User: The target is a bacterial DUF385 domain-containing protein: MVLDIKSPSSFITKVSTISRKSNELRTVKLRVVYKDGFFYLTRRNKDSSWYKNLLKNQYAEIEINNNLLKGEASEMLDEKEKLEISKIKFADERSYEQRFGFRLGIREKIK
The starting antibody Fv, numbered sequentially along each chain, is: VH: QVQLVQSGAEVKKPGASVKVSCETSGYKFDYVSISWVRQAPGHGLEWMGWIILRVGITNYAQKLQGRVTMTTDTSTSTAYMELRSLRSDDTAVYYCARVTFGPQRFHYWGQGTLVTVSS VL: DIQMTQSPSSVSASVGDRVTITCRASQGIGYSVAWFQHKPGKAPKLLIYAGDDLQSGVPSRFSGSGSGTDFTLTISSLQPEDFATYYCQQSFDGLFTFGQGTRLEIK

The two are predicted to dock like this:
Amino acid sequence: MVLDIKSPSSFITKVSTISRKSNELRTVKLRVVYKDGFFYLTRRNKDSSWYKNLLKNQYAEIEINNNLLKGEASEMLDEKEKLEISKIKFADERSYEQRFGFRLGIREKIK
Amino acid sequence: QVQLVQSGAEVKKPGASVKVSCETSGYKFDYVSISWVRQAPGHGLEWMGWIILRVGITNYAQKLQGRVTMTTDTSTSTAYMELRSLRSDDTAVYYCARVTFGPQRFHYWGQGTLVTVSS
Amino acid sequence: DIQMTQSPSSVSASVGDRVTITCRASQGIGYSVAWFQHKPGKAPKLLIYAGDDLQSGVPSRFSGSGSGTDFTLTISSLQPEDFATYYCQQSFDGLFTFGQGTRLEIK
């Protein structure tokens, strides 16, 4: 899928994950990174609800230009990749921090 | 409580330089960047650039590249903005603002520093 | 750089009126928009961030809406203290560009 989004870029949008408690979608606004066809969802620690939800169920939805996309998230394990994403995401000292996160691959457009 | 206190007003001649200070205190967050924003009379707000206080890394607005230098003194938690080769259209009120992260909010601002450039 | 174009340039309105101010980004920026109020002799004041989130301590008569390229600030019932200049600001990709401003004046 070709997305009309600058690569790389960082911006705020809506991401939905499946609640590990209720099995329903839960939506949050996150600053995400887009790079070469993938979206990246990062966090300082693994304690947020959306992080824990993705550990249990890798399904995610993301809103892009009034389109709703769905895909599968994979936890980032490569430390160089984590650092590269932080450098794109942040305009401060956090640019030098390797953060926990997921790489979201888009499977199809829902709407 | 977070406070940003700027240096006092300055009058300069064309071709000179000005250096405005912004002393910060009362931090509530782990990491801080300071943005500089100016407003010329009769004009809107113009973002000039930011600096990360702890490490001194900068990013400048393209229009000002080559004329602006932002620096820090970490021992006093002070940011500085120097603008060189001043022109009359650099007459403005200069603000520093602290950027908080996540949504990158400009919630805390200095009081402003008037810089007047006249012959 | 991303440009933010506000309209209108000025609005003349009365206390109690509903006022809307719009901002258009030169490219899609998701929800990466903030709105500011600016009065002469004062520093700018943050009203709305992340497109539609109300800053703590700001009255609920202020609201933000939109995503992508088109954004709106609404004041549902204008109060005397709301006469000021309003700016949108984008925060896409670590750059912070302001719109040119909208002056809200008493009729």

Expert: All structures and outcomes discussed here are computed predictions, not laboratory measurements.

User: What happens with VH Pro103 to Asp together with VL Tyr31 to Lys?

Expert: The modelled interface deteriorates sharply, and the starting design remains the current lead. VH Pro103 only grazes the target, but VL Tyr31 lies against target Ile12, Thr13, Lys14, Lys29 and Glu63, hydrogen bonding to Glu63 and the Ile12 backbone. Replacing that ring with a positive charge beside target lysines may be costly, but the variant has no reliable placement, so neither mutation can be singled out.

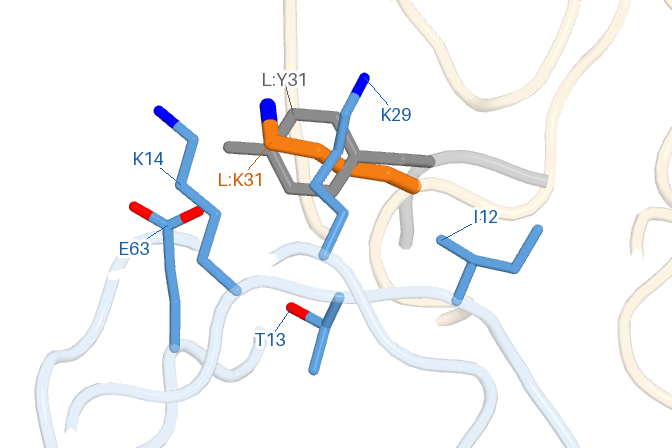
VL Tyr31 to Lys, with the old side chain gray, the new one orange, and target Ile12, Thr13, Lys14, Lys29 and Glu63 blue. Here and below, any dashes link polar atoms that lie close in one sampled model; some don't hold up in repeat predictions, and the text doesn't count them.

User: What about VH Pro103 to Gly with VL Gly94 to Asn?

Expert: The modelled interface improves greatly, making this the current lead. VL Gly94 only brushes target Ala91, whereas asparagine rests against it and hydrogen bonds to the target's Lys89 backbone. VH Gly103 lies lightly by target Ala91 and Asp92, and may let its loop settle more freely than proline allows. Either mutation could account for the gain.

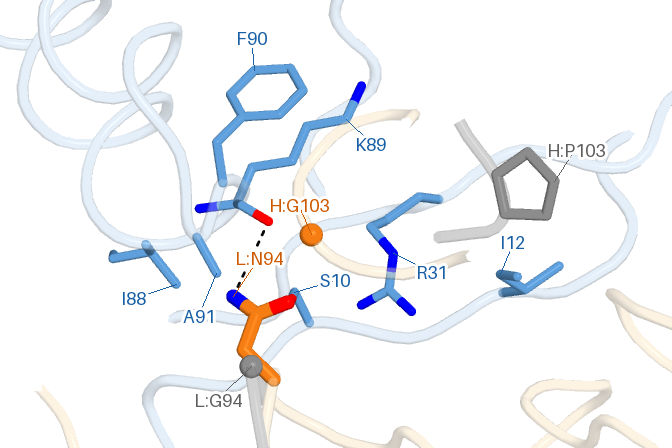
VL Gly94 to Asn and VH Pro103 to Gly, with target Arg31 and Ile88 through Ala91.

User: From there, how does VH Gln104 to His fare?

Expert: The modelled interface improves, and the histidine joins the current lead. Like glutamine, it touches and hydrogen bonds to target Arg31. The differences lie nearby: VL Ser91 regains a hydrogen bond to that arginine, and VL Asn94 switches from the backbone of target Lys89 to that of Ile88 and Phe90. The stiffer ring may help organize this region.

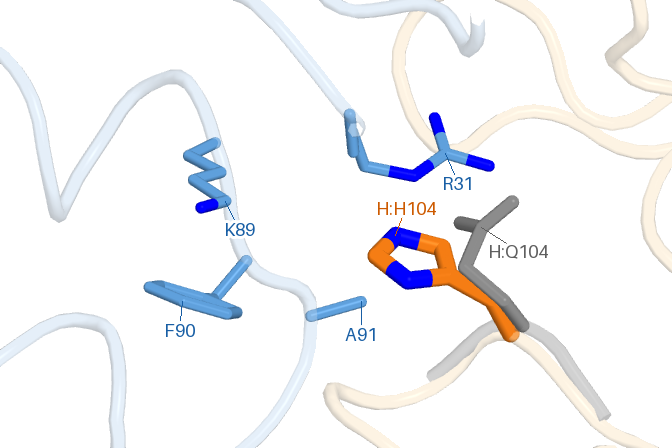
VH Gln104 to His, with target Arg31, Lys89, Phe90 and Ala91.

User: Suppose VH Tyr31 goes to Lys and VH Ser33 to Val.

Expert: The modelled interface deteriorates badly, so the current lead stands. The lysine trades tyrosine's hydrogen bond to target Glu97 for a salt bridge, but sits near the like-charged target Arg94. The valine still touches target Asp92 but loses serine's hydrogen bond to the target's Ala91 backbone. This pair alone cannot show which change matters.

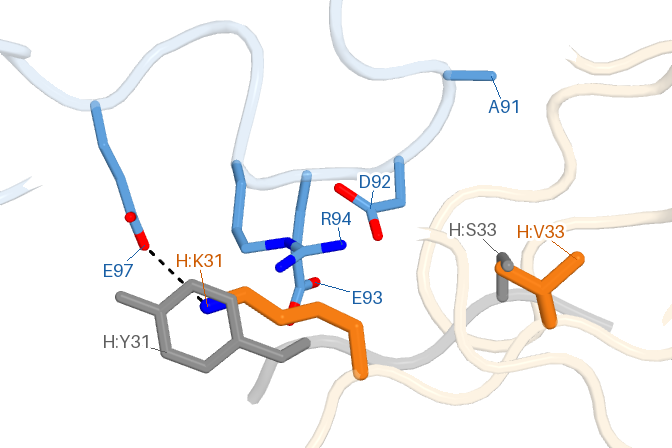
VH Tyr31 to Lys and VH Ser33 to Val, with target Ala91 through Arg94 and Glu97.

User: And VH Ser33 to Val by itself?

Expert: Again the modelled interface deteriorates steeply, so valine alone is enough to do the damage. The hydroxyl's bond to target Ala91 disappears, as do the backbone hydrogen bonds from VH Gly102 to target Ala91 and Asp92. A small polar side chain seems to seat this target loop in a way that a branched, nonpolar one cannot.

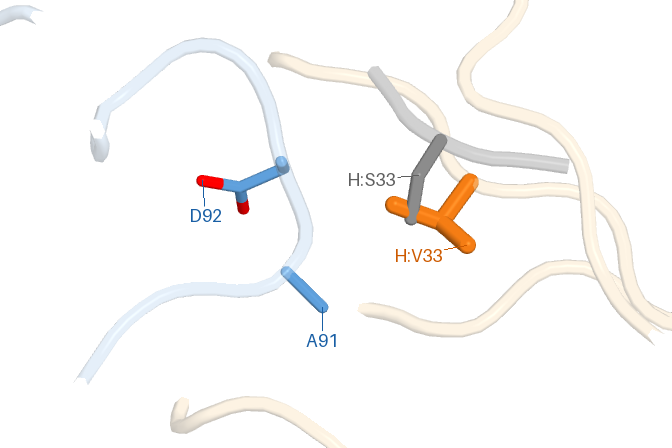
VH Ser33 to Val, beside target Ala91 and Asp92.

User: What does VH Ile52 to Asn do?

Expert: It makes the modelled interface deteriorate markedly. Isoleucine spans target Ala91, Asp92 and Glu93, while asparagine keeps only Asp92, and VH Tyr31 loses its hold on target Glu97. Although this stretch of the target is acidic, VH position 52 apparently serves as a close-fitting nonpolar support for it.

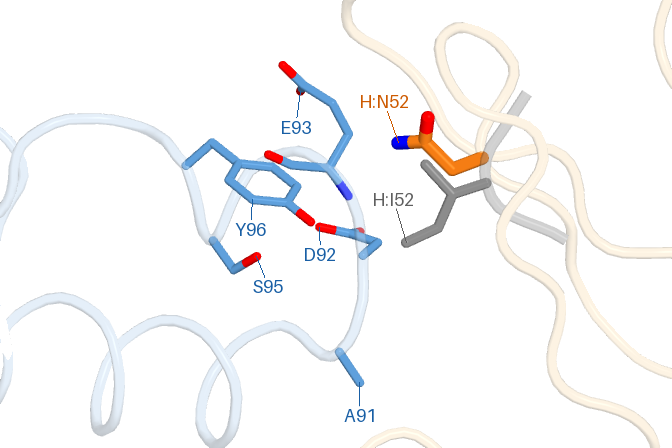
VH Ile52 to Asn, with target Ala91, Asp92, Glu93 and Tyr96.

User: How about VH Val32 to Phe?

Expert: The modelled interface deteriorates substantially. The backbone of VH Val32 hydrogen bonds to target Glu93, which the phenylalanine hardly reaches. VH Gly102, VH Gly103 and VL Asn94 also lose hydrogen bonds to the target's Phe90 to Asp92 loop. Since valine's bond comes from its backbone, the bulky ring probably acts indirectly, by shifting the binder's loops.

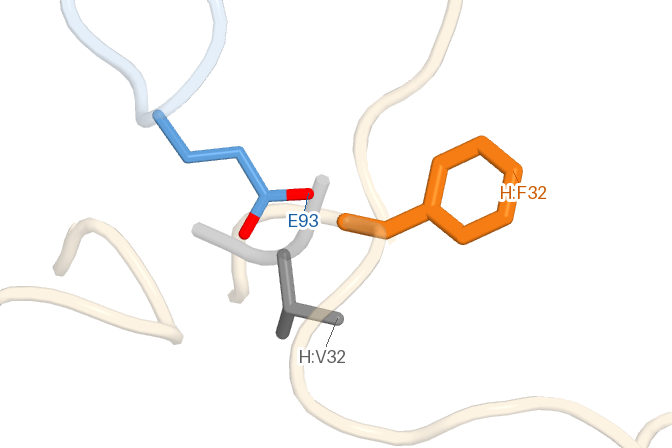
VH Val32 to Phe, near target Glu93.

User: What comes of VH Phe29 to Ser plus VL Asn94 to Met?

Expert: The modelled interface deteriorates by a wide margin. Methionine touches target Arg31 and Ala91 but cannot reproduce asparagine's hydrogen bonds to the target backbone at Ile88 and Phe90. VH Phe29 has little target contact to lose, though it may brace its own loop, since VH Tyr31 loses contacts with target Arg94 and Glu97. Both mutations could contribute.

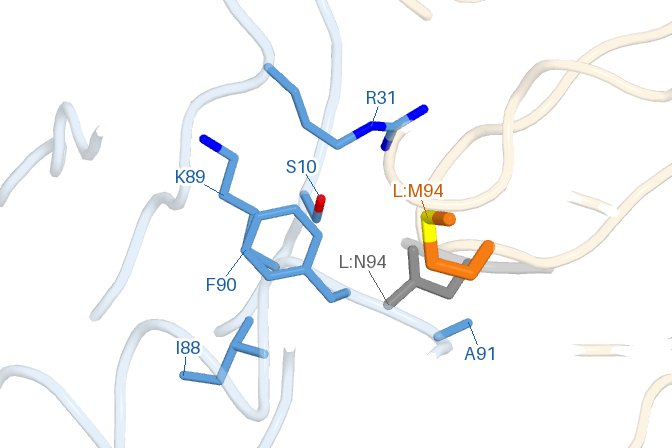
VL Asn94 to Met, with target Arg31 and Ile88 through Ala91.

User: And if VH Ile52 to Asn is paired with VL Phe92 to Leu?

Expert: Here the modelled interface deteriorates heavily. The asparagine only skims target Asp92 and Glu93, and VH Val55 and VH Ile57 come away from target Tyr96. The leucine keeps phenylalanine's contact with target Phe11 but not with Ser9. Because the asparagine is so damaging alone, the leucine's own effect stays unclear.

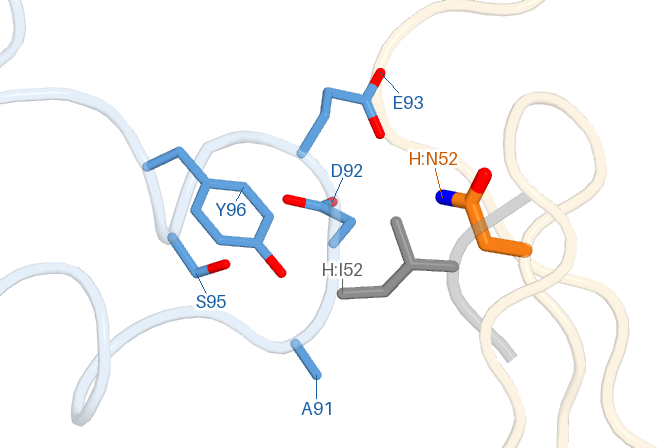
VH Ile52 to Asn, shown with target Ala91 through Glu93 and Tyr96.

User: What is the result of VH Asp30 to Thr?

Expert: The modelled interface is essentially unchanged, and the current lead keeps its aspartate. Both residues make only glancing contact with target Glu93. Removing a negative charge near a glutamate might sound useful, but this position seems too peripheral for it to matter.

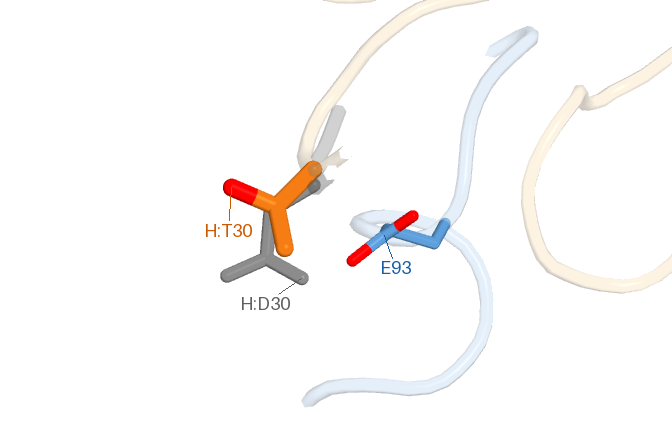
VH Asp30 to Thr, near target Glu93.

User: What about VH Gly102 to Pro?

Expert: The modelled interface deteriorates severely. Glycine hydrogen bonds through its backbone to target Ala91 and Asp92, whereas proline makes no lasting contact, and VH Ser33 and VH Gly103 lose their bonds to those residues too. Proline lacks a backbone NH and restricts the chain's shape, which likely spoils this close approach.

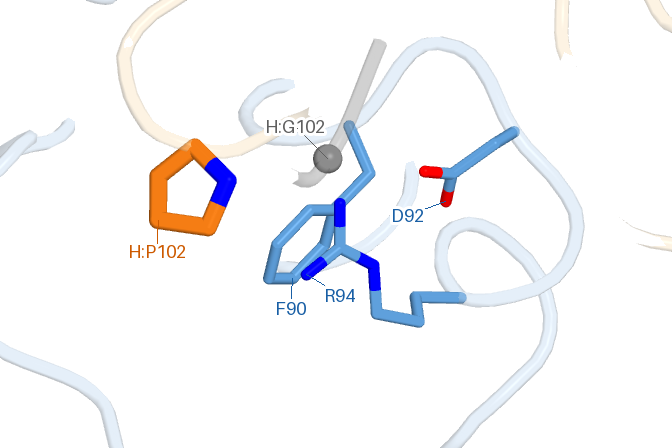
VH Gly102 to Pro, with target Phe90, Asp92 and Arg94.

User: How does VH Tyr31 to Lys do alongside VL Asp93 to Asn?

Expert: The modelled interface holds about level, so neither mutation is kept. The lysine forms a salt bridge with target Glu97, but loses tyrosine's contact with target Arg94 and lies near the positive target Arg99. The asparagine gives up a salt bridge to target Lys6 while keeping contact with target Ser9 and the Ser10 backbone. The two changes may each be mild, or may offset each other.

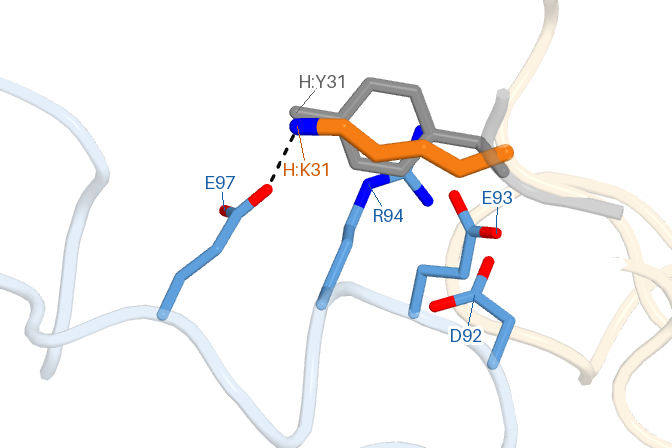
VH Tyr31 to Lys, with target Asp92, Glu93, Arg94 and Glu97.

User: What happens with VL Asp53 to Leu and VL Asp93 to Glu?

Expert: The modelled interface deteriorates considerably. Leucine loses the salt bridge to target Lys29 and finds no stable contact in its place. Glutamate preserves the links to target Lys6, Ser9 and Ser10, while VH Tyr31 slips from target Arg94 and Glu97. The lost charge pair is the more obvious suspect, although neither mutation is tested alone.

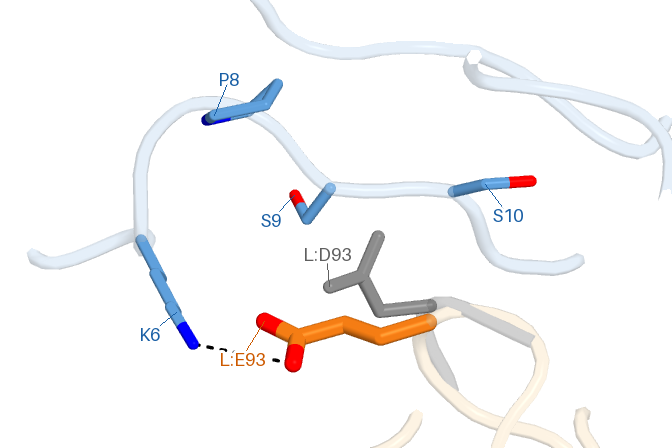
VL Asp93 to Glu, with target Lys6, Pro8, Ser9 and Ser10.

User: And VH Ile57 to Met combined with VL Asp52 to Arg?

Expert: The modelled interface deteriorates drastically. In the current lead, VH Ile57 rests on target Tyr96 and VL Asp52 forms a salt bridge with target Lys29. Reversing that charge would plausibly repel the lysine, but no dependable arrangement of the complex emerges, so there are no new contacts to check the idea against.

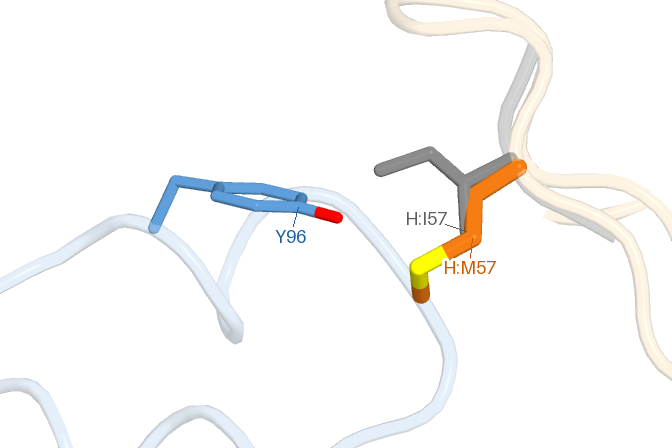
VH Ile57 to Met beside target Tyr96, with the variant superimposed on the earlier design's pose.

User: What of VH Gly102 to Asp with VL Asp53 to Ser?

Expert: With these, the modelled interface deteriorates strongly. VH Asp102 makes a backbone hydrogen bond to target Arg94 in place of glycine's bonds to target Ala91 and Asp92. VL Ser53 reduces the salt bridge with target Lys29 to a hydrogen bond. The shares cannot be separated, but the result fits the proline variant in suggesting little room for a side chain at VH position 102.

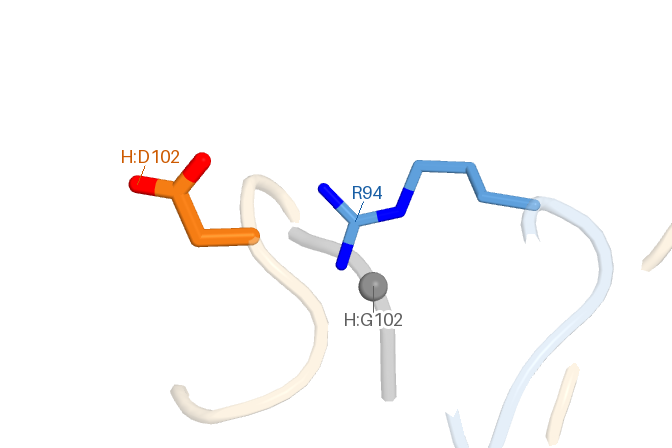
VH Gly102 to Asp near target Arg94, with the earlier binder superimposed on the new pose.

User: How do VH Ile52 to Leu and VL Tyr31 to Arg turn out?

Expert: The modelled interface deteriorates a great deal. Leucine touches target Asp92 and Tyr96 but leaves Ala91 and Glu93, hinting that shape matters here as well as nonpolar character. Arginine gains a salt bridge to target Glu63, yet loses tyrosine's contact with target Thr13 and brings positive charge close to target Lys14. Either could be responsible.

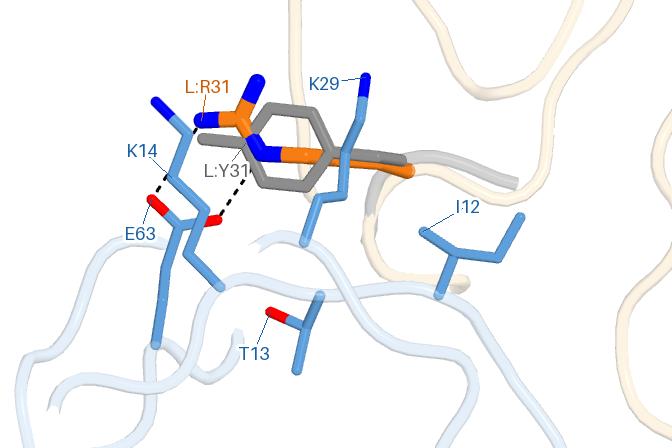
VL Tyr31 to Arg, with target Ile12, Thr13, Lys14, Lys29 and Glu63.

User: What about VH Tyr31 to Lys with VL Ser91 to Asp?

Expert: The modelled interface improves, and this variant becomes the current lead. The aspartate replaces serine's hydrogen bonds to target Arg31 with a salt bridge. The lysine lies along target Glu93, Arg94 and Glu97, pairing its charge with Glu97. Its earlier pairings bring no gain, which points toward the aspartate, but no variant isolates either mutation.

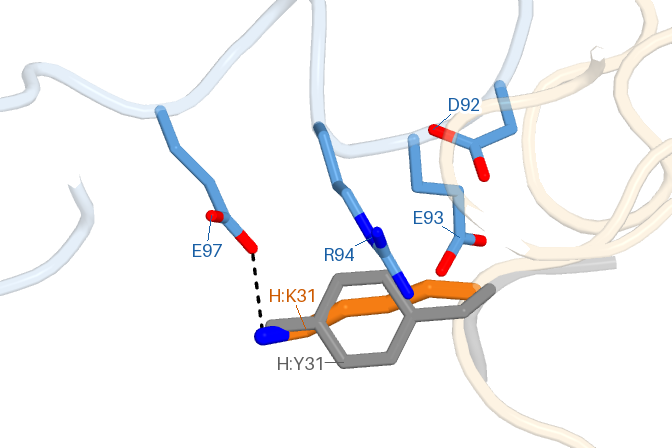
VH Tyr31 to Lys, shown against target Asp92 through Arg94 and Glu97.

User: Which design is best overall, and what does this target want from a binder?

Expert: That variant is the best, with a confidently modelled interface greatly improved over the start. It carries VH Tyr31 to Lys, Pro103 to Gly and Gln104 to His, plus VL Ser91 to Asp and Gly94 to Asn.

Its sequence is: VH: QVQLVQSGAEVKKPGASVKVSCETSGYKFDKVSISWVRQAPGHGLEWMGWIILRVGITNYAQKLQGRVTMTTDTSTSTAYMELRSLRSDDTAVYYCARVTFGGHRFHYWGQGTLVTVSS VL: DIQMTQSPSSVSASVGDRVTITCRASQGIGYSVAWFQHKPGKAPKLLIYAGDDLQSGVPSRFSGSGSGTDFTLTISSLQPEDFATYYCQQDFDNLFTFGQGTRLEIK

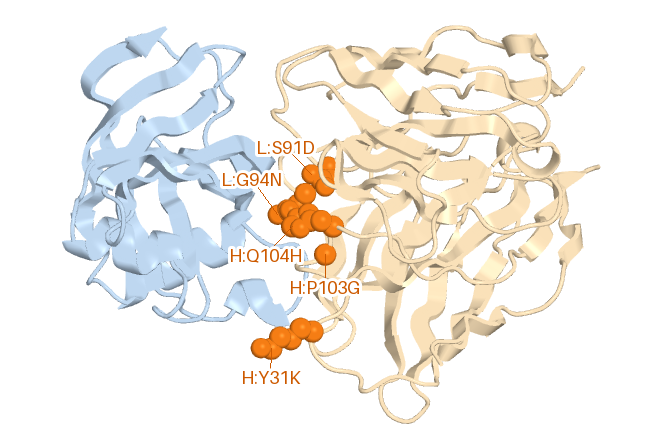
The whole final complex, with the target pale blue, the binder pale orange and the side chains that differ from the start as orange spheres.

The predictions favor a close fit around target Ile88 to Glu93, much of it through backbone hydrogen bonds. That means small, polar VH Ser33, glycines at VH 102 and 103, the amide of VL Asn94, and nonpolar support from VH Ile52.

They also favor matching the target's charges: VL Asp52 and Asp53 for target Lys29, VL Asp91 with VH His104 for target Arg31, and VH Arg54 for target Glu93. Opposite target Glu97, VH 31 accepts tyrosine or lysine. Aromatic VL Tyr31 and Phe92 cover the target strand from Ser9 to Lys14. Several of these preferences rest only on paired mutations or modelled contacts, while VH 30 and VL 93 appear to tolerate some change.

The clearest things to avoid, each predicted to be damaging alone, are phenylalanine at VH 32, valine at VH 33, asparagine at VH 52 and proline at VH 102. With less certainty, the predictions also disfavor removing the acids that face target Lys29 or placing positive charge at VL 31 or VL 52.